# Shaping a minibinder against a PemK/MazF toxin

This site asks a small protein to do two kinds of chemistry at once: cover a largely hydrophobic patch bordered by charges, and satisfy the backbone hydrogen bonding of an exposed strand edge. The target is a type II toxin-antitoxin system PemK/MazF family toxin from Levilactobacillus.

Target sequence: MDIAIADVPYDDGKTFKTRPALLVSIDGQQATVFKITTKYEEKSEAIKKFYYPIEFWREAGLDKASFVDTHMTYTLATEFMLKNPPIGVLTDTDVIKLFNFIKANQKDSV

Starting binder, 66 residues: QKLSLRERARLFLELWQEALRRNGPSSEPERPYRSEETGQEVTATPLNVEAFTEAYDRFEALVRAA

This is the structural model for those sequences.
């Protein structure tokens, strides 16, 4: 799973921010990503539930302790992802932990 | 004998991408956004739980069989 720079909306949905994004899939024309953020502490507990803490963020190419926001996916044109080189890739440990994290959240009925 | 950590990570990613392709584009409520600065369009949708669950269940079955 590559980490690339993408222009994605803020959580409030009003403005865009260029930030790291975790590439989930590419469909030739469109890419689907998770948002990566460093803003965890000020979020509500309901939102924090979906924030996976990247264990090996430095090895992945990030410069700060970061979280994968698994609550929403973002779909954008693949060409916008490919304009910038990837900044890194999740470690295999974090890939497996992320999937287990998402699975565990799905067992909680909401 | 057992799949390595790297092999498991790759297997899951492959299974998830396959499940996403098979389930097709989301029909969920979407929030389209357009950047005035770049003209980029971004659509936000909830995680496709059905595709993920299918991929995870297949992943577990294959890891157990190995």
């Amino acid at each position: 799973m590559d980490i690339a720079i993408a222009d994605v909306p803020y959580d409030d949905g009003k403005t865009f921010k260029t930030r790291p994004a975790l590439l989930v899939s590419i469909d030739g024309q469109q890419a689907t990503v998770f948002k990566i953020t460093t803003k965890y502490e000020e979020k509500s507990e309901a939102i924090k539930k979906f924030y996976y803490p990247i264990e090996f963020w430095r090895e992945a190419g990030l410069d700060k302790a970061s979280f994968v926001d698994t609550h929403m996916t973002y779909t954008l044109a693949t060409e916008f992802m490919l304009k910038n080189p990837p900044i890194g890739v999740l470690t295999d440990t974090d890939v497996i932990k992320l999937f287990n994290f998402i699975k565990a959240n799905q067992k909680d009925s909401v | 004998q057992k799949l390595s950590l790297r092999e498991r990570a790759r297997l899951f990613l492959e299974l998830w991408q396959e499940a996403l392709r098979r389930n097709g584009p989301s029909s969920e409520p979407e929030r389209p956004y357009r950047s005035e600065e770049t003209g980029q369009e971004v659509t936000a949708t909830p995680l496709n739980v059905e595709a993920f669950t299918e991929a995870y269940d297949r992943f577990e079955a294959l890891v157990r069989a190995a």

The binder's first helix lies over target Asp92, Val95, Ile96 and Phe99, and its second runs from Phe99 to Gln106. Between the helices come two strands, the second pairing with target Thr73 and Thr75. All structures and outcomes here come from a prediction model, so they are plausible estimates rather than measurements. Each variant is made from, and compared with, the best design so far, the incumbent.

## Tyr56Gly

With Tyr56Gly, in the second helix, computed binding goes up. The tyrosine touched target Phe99 and Lys103 and hydrogen-bonded to Asn100, whereas glycine only grazes Phe99. However, binder Phe59 and Glu60 now reach Phe99, and Glu60 forms a salt bridge with Lys103. Removing the ring may let this helix settle closer, although binder Leu13 and Trp16 lose Phe99. This variant becomes the incumbent.

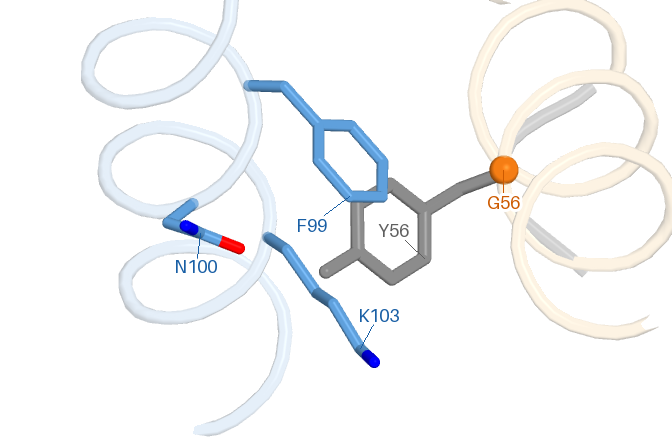
Tyr56Gly near target Phe99, Asn100 and Lys103, with the old side chain gray, the new one orange and target residues blue. Only one of the repeated predictions is pictured each time, with dashes for its possible hydrogen bonds; only those that persist from model to model count as bonds in the text.

## Ser35Tyr

Ser35Tyr, in the first strand, is predicted to bind far worse. Either side chain touches target Phe16, so the ring finds no new partner, and binder Glu60 loses Phe99. Tyrosine may be too bulky here, though the contacts hardly explain so large a drop. Serine stays.

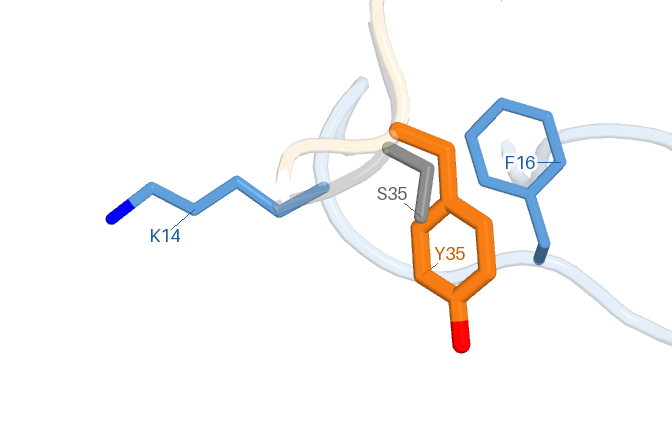
Ser35Tyr with target Lys14 and Phe16.

## Phe12Tyr and Arg34Gln

Predicted binding is much weaker with Phe12Tyr and Arg34Gln together. In the first helix, residue 12 leaves target Phe99 for Met1, and binder Leu5 and Leu13 lose contacts along the target helix. Strand residue 34 is marginal either way. A hydroxyl may suit this hydrophobic patch poorly, but neither substitution is tested alone, and neither is kept.

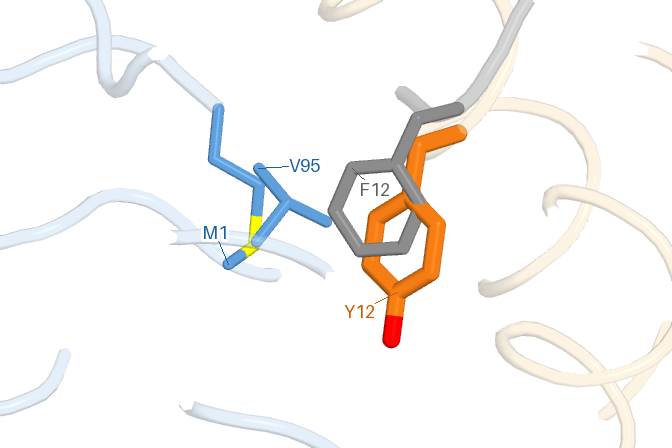
Phe12Tyr with target Met1 and Val95, the old binder laid onto the new pose.

## Gln17Asn

Shortening a first-helix amide with Gln17Asn sends computed binding sharply down. Glutamine only brushes target Val24 in this incumbent, while asparagine rests against Ser25. In the starting design, though, glutamine hydrogen-bonded to the Val24 backbone, so its reach may matter. Glutamine is retained.

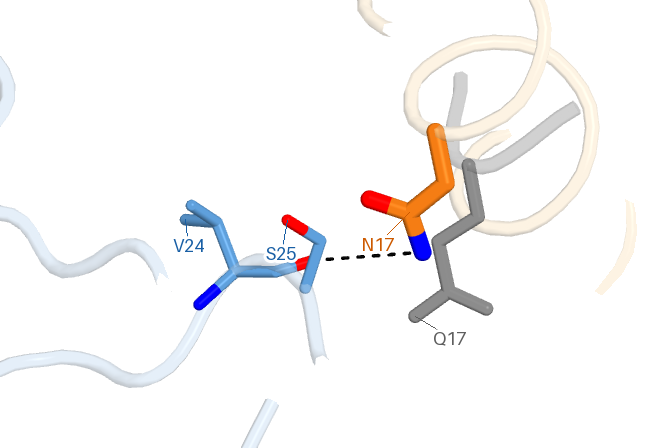
Gln17Asn with target Val24 and Ser25.

## Thr43Ile

Thr43Ile, on the pairing strand, is predicted to bind worse and is dropped. The backbone hydrogen bond to target Thr75 survives, so the contacts offer no clear cause. Perhaps a small polar side chain suits this edge better than a hydrocarbon.

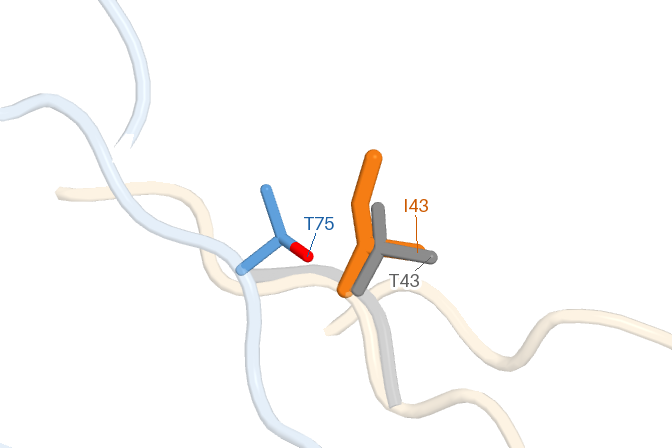
Thr43Ile beside target Thr75.

## Ala44Thr and Phe59Met

Combining Ala44Thr with Phe59Met makes predicted binding far weaker. Binder Ala44 sat against target Tyr74, and Phe59 against target Phe99, but the variant cannot be placed reliably. Crowding at the strand or loss of the aromatic ring could be responsible. The incumbent stands.

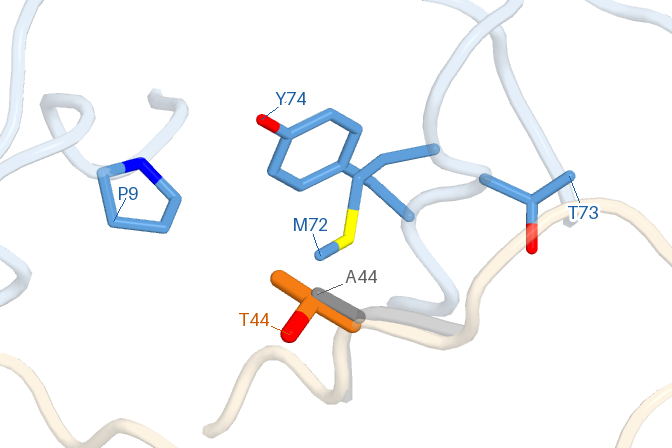
Ala44Thr with target Pro9, Met72, Thr73 and Tyr74.

## Thr45Lys and Leu47Lys

Computed binding falls steeply with Thr45Lys and Leu47Lys, and the pair is discarded. Binder Thr45 paired with target Thr73, and Leu47, in the following loop, touched target Phe34. The new pose is too uncertain to read, but burying charge near that ring would plausibly be costly.

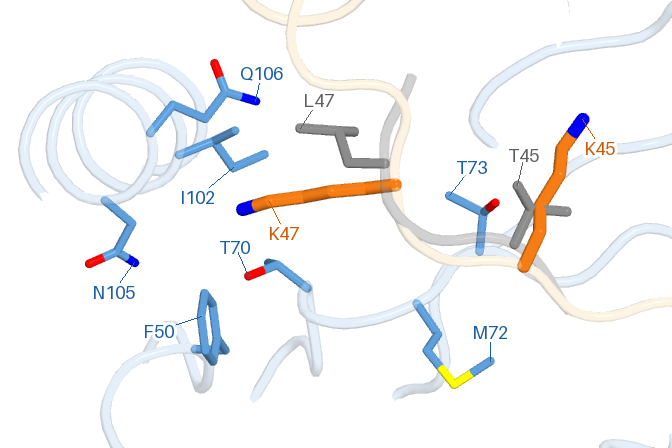
Leu47Lys and Thr45Lys among target residues including Met72, Thr73, Ile102 and Gln106.

## Thr45Ala and Phe59Tyr

The variant carrying Thr45Ala and Phe59Tyr is predicted to bind better. Alanine keeps the backbone hydrogen bonding to target Thr73, so the threonine hydroxyl looks dispensable, and tyrosine keeps a ring against target Phe99. Binder Trp16 trades target Phe34 for Met1, while binder Leu20 and Pro25 gain Val24 and Thr32, respectively. The credit cannot be divided, and both substitutions enter the incumbent.

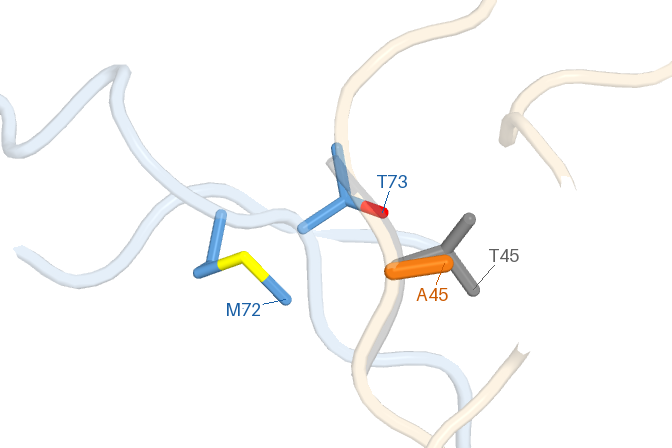
Thr45Ala with target Met72 and Thr73.

## Pro25Leu and Ala44Tyr

Pro25Leu with Ala44Tyr gives much weaker predicted binding and is set aside. The loop proline touched target Thr32 and the alanine Tyr74; now no dependable pose emerges. As with threonine, a larger residue 44 may crowd the paired strands, but it again has a companion substitution that could be responsible.

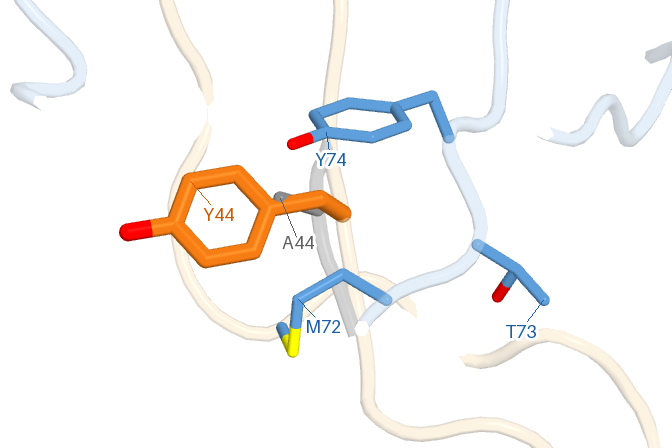
Ala44Tyr with target Met72, Thr73 and Tyr74.

## Leu13Pro

After Leu13Pro, computed binding goes far down. Leucine touched target Met1 and Val95, while proline lies by Val24 and Ser25 in a shifted pose, with binder Leu5 pulled away from Asp92, Thr93 and Ile96. Proline lacks the amide hydrogen a helix needs and probably distorts this one. Leucine stays.

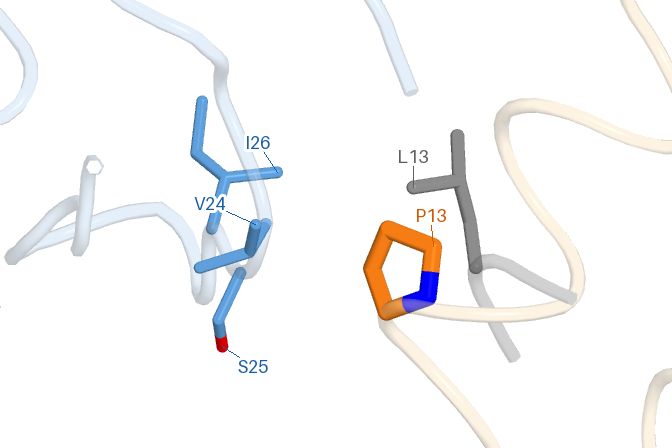
Leu13Pro with target Val24, Ser25 and Ile26, the old binder laid onto the new pose.

## Lys2Pro and Pro46Arg

Predicted binding is stronger with Lys2Pro and Pro46Arg. Residue 2 has no lasting target contact in either form, and loop residue 46 touches target Met72 in both. The contacts leave the gain unexplained, although arginine might relax the backbone where the strand ends. The pair joins the incumbent.

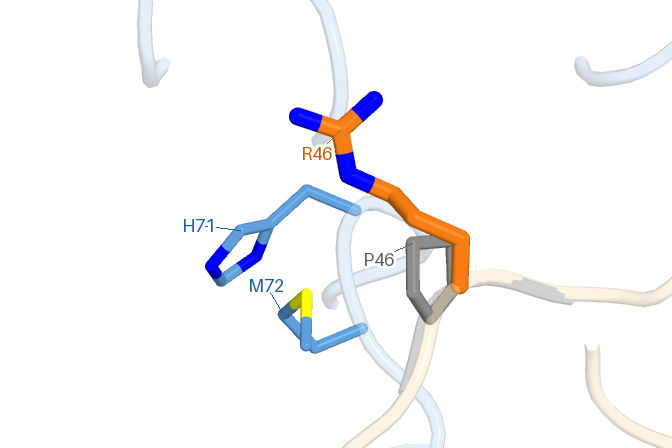
Pro46Arg with target His71 and Met72.

## Gln17Asn on the updated incumbent

Here too, Gln17Asn is predicted to bind far worse. This incumbent's glutamine does hydrogen-bond to the target Val24 backbone, whereas asparagine, a methylene shorter, only skims Val24 and Ser25. Binder Trp16, Leu20 and Ser26 also lose contacts, suggesting that the amide steadies this region. The incumbent is unchanged.

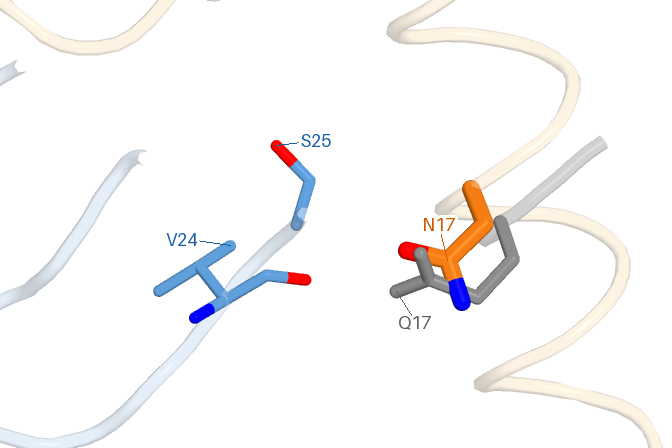
Gln17Asn in the updated design, with target Val24 and Ser25.

## Gln17Asn and Thr53Asn

Pairing Gln17Asn with Thr53Asn lowers computed binding. In the second helix, Asn53 preserves threonine's hydrogen bond to target Gln106, but Asn17 again misses the bond to Val24. That is the likelier cause, given its behavior alone. Neither is adopted.

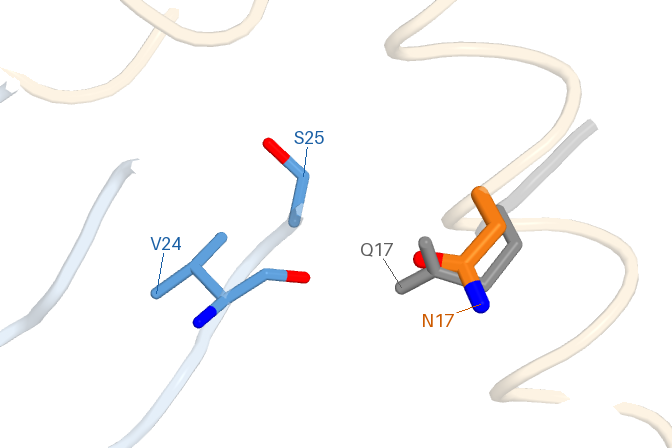
Gln17Asn, from the pairing with Thr53Asn, beside target Val24 and Ser25.

## Thr43Ile on the updated incumbent

Thr43Ile again weakens predicted binding, so threonine remains. Pairing with target Thr75 persists, while binder Thr53 loses Gln106 and Glu60 loses Phe99. These distant changes supply no obvious mechanism.

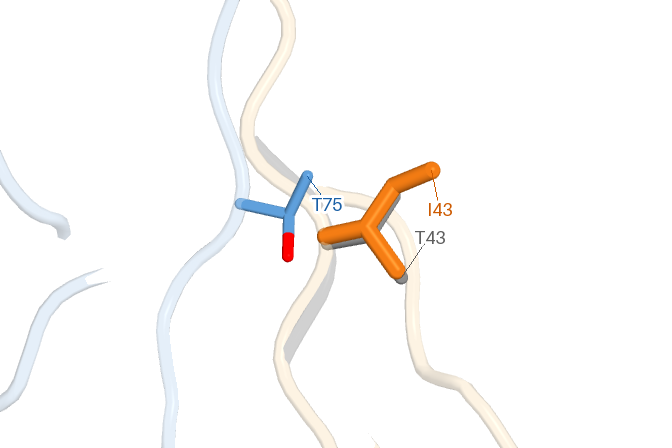
Thr43Ile in the updated design, beside target Thr75.

## Glu36Lys

Reversing a loop charge with Glu36Lys leaves computed binding about level. Glutamate touched target Lys14 and lysine finds no steady partner, so that contact seems to contribute little. The incumbent keeps glutamate.

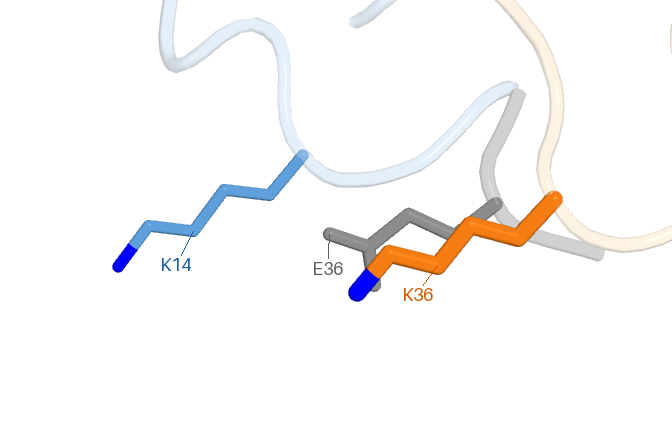
Glu36Lys near target Lys14.

## Gln17Asn and Glu36Pro

Gln17Asn with Glu36Pro is predicted to bind worse and is not kept. Residue 36 exchanges target Lys14 for Phe16, while residue 17 loses its hydrogen bond to Val24. The shortened amide could account for the decline; proline's own effect is unresolved.

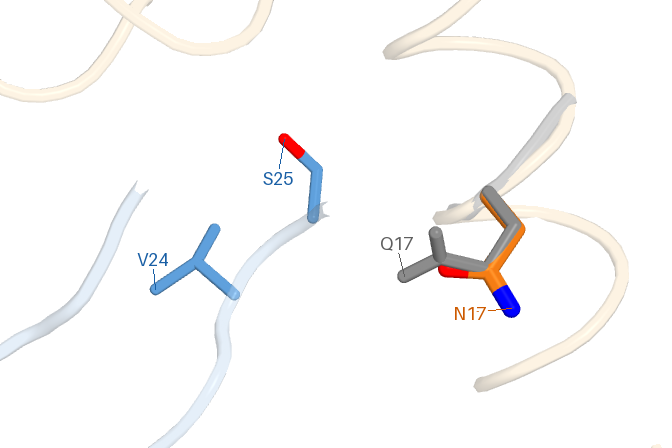
Gln17Asn, from the pairing with Glu36Pro, beside target Val24 and Ser25.

## Tyr33Trp and Ala45Val

Computed binding drops heavily with Tyr33Trp and Ala45Val. In the first strand, tryptophan retains target Pro9, Gly13 and Phe16 and adds a hydrogen bond to the Gly13 backbone; valine still pairs with Thr73. Yet binder Leu20, Pro25 and Ser26 lose Val24, Thr32 and Thr73, respectively. Extra bulk at either position may lift that segment away. Both are discarded.

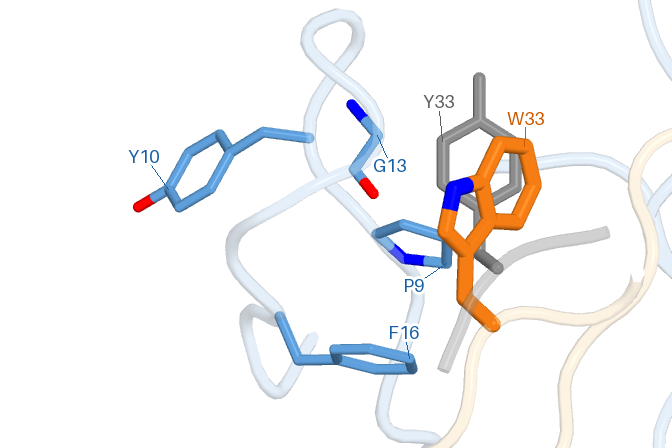
Tyr33Trp with target Pro9, Tyr10, Gly13 and Phe16.

## Arg6Ala and Leu20Lys

With Arg6Ala and Leu20Lys, both in the first helix, predicted binding is much weaker. Alanine gives up the salt bridge to target Asp92, and lysine swaps hydrophobic contact with Val24 for a hydrogen bond to Ser25. The pose shifts, and binder Leu5 and Ala9 also leave Asp92. Either substitution could unseat the helix, and neither is carried forward.

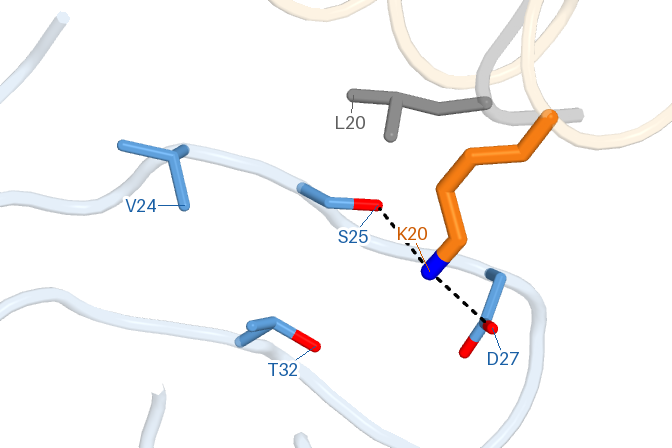
Leu20Lys with target Val24, Ser25, Asp27 and Thr32.

## The resulting design

The best design overall carries Lys2Pro, Thr45Ala, Pro46Arg, Tyr56Gly and Phe59Tyr. It is predicted to bind far better than the start, with a confidently modelled interface.

Final sequence: QPLSLRERARLFLELWQEALRRNGPSSEPERPYRSEETGQEVTAARLNVEAFTEAGDRYEALVRAA

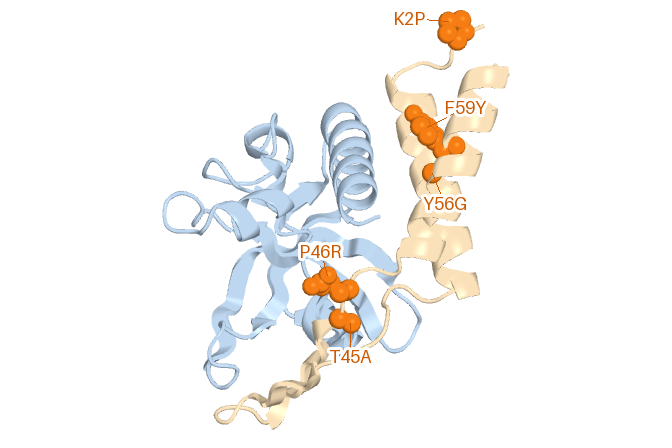
The final complex, with the target pale blue, the binder pale orange and side chains that differ from the start as orange spheres.

## What this target wants

The predictions favor an intact first helix, with hydrophobic Leu5, Ala9, Phe12 and Leu13 covering target Val95, Ile96 and Phe99, and Arg6 paired with Asp92. Binder Trp16 and Leu20 cover target Val24, while position 17 favors an amide long enough to reach its backbone.

At the target's Thr73–Thr75 edge, they favor backbone pairing with modest side chains: threonine at binder position 43 and, less certainly, alanine at 44 and 45. Binder Tyr33, Ser35 and Val42 surround target Phe16, and Leu47 meets Phe34. The second helix does best with aromatics at 52 and 59 against target Phe99, glycine rather than tyrosine at 56, and Glu60 facing Lys103.

The models disfavor proline at 13, asparagine at 17, tyrosine at 35 and isoleucine at 43. Paired substitutions also caution against enlarging the strand residues or replacing interface leucines with lysine.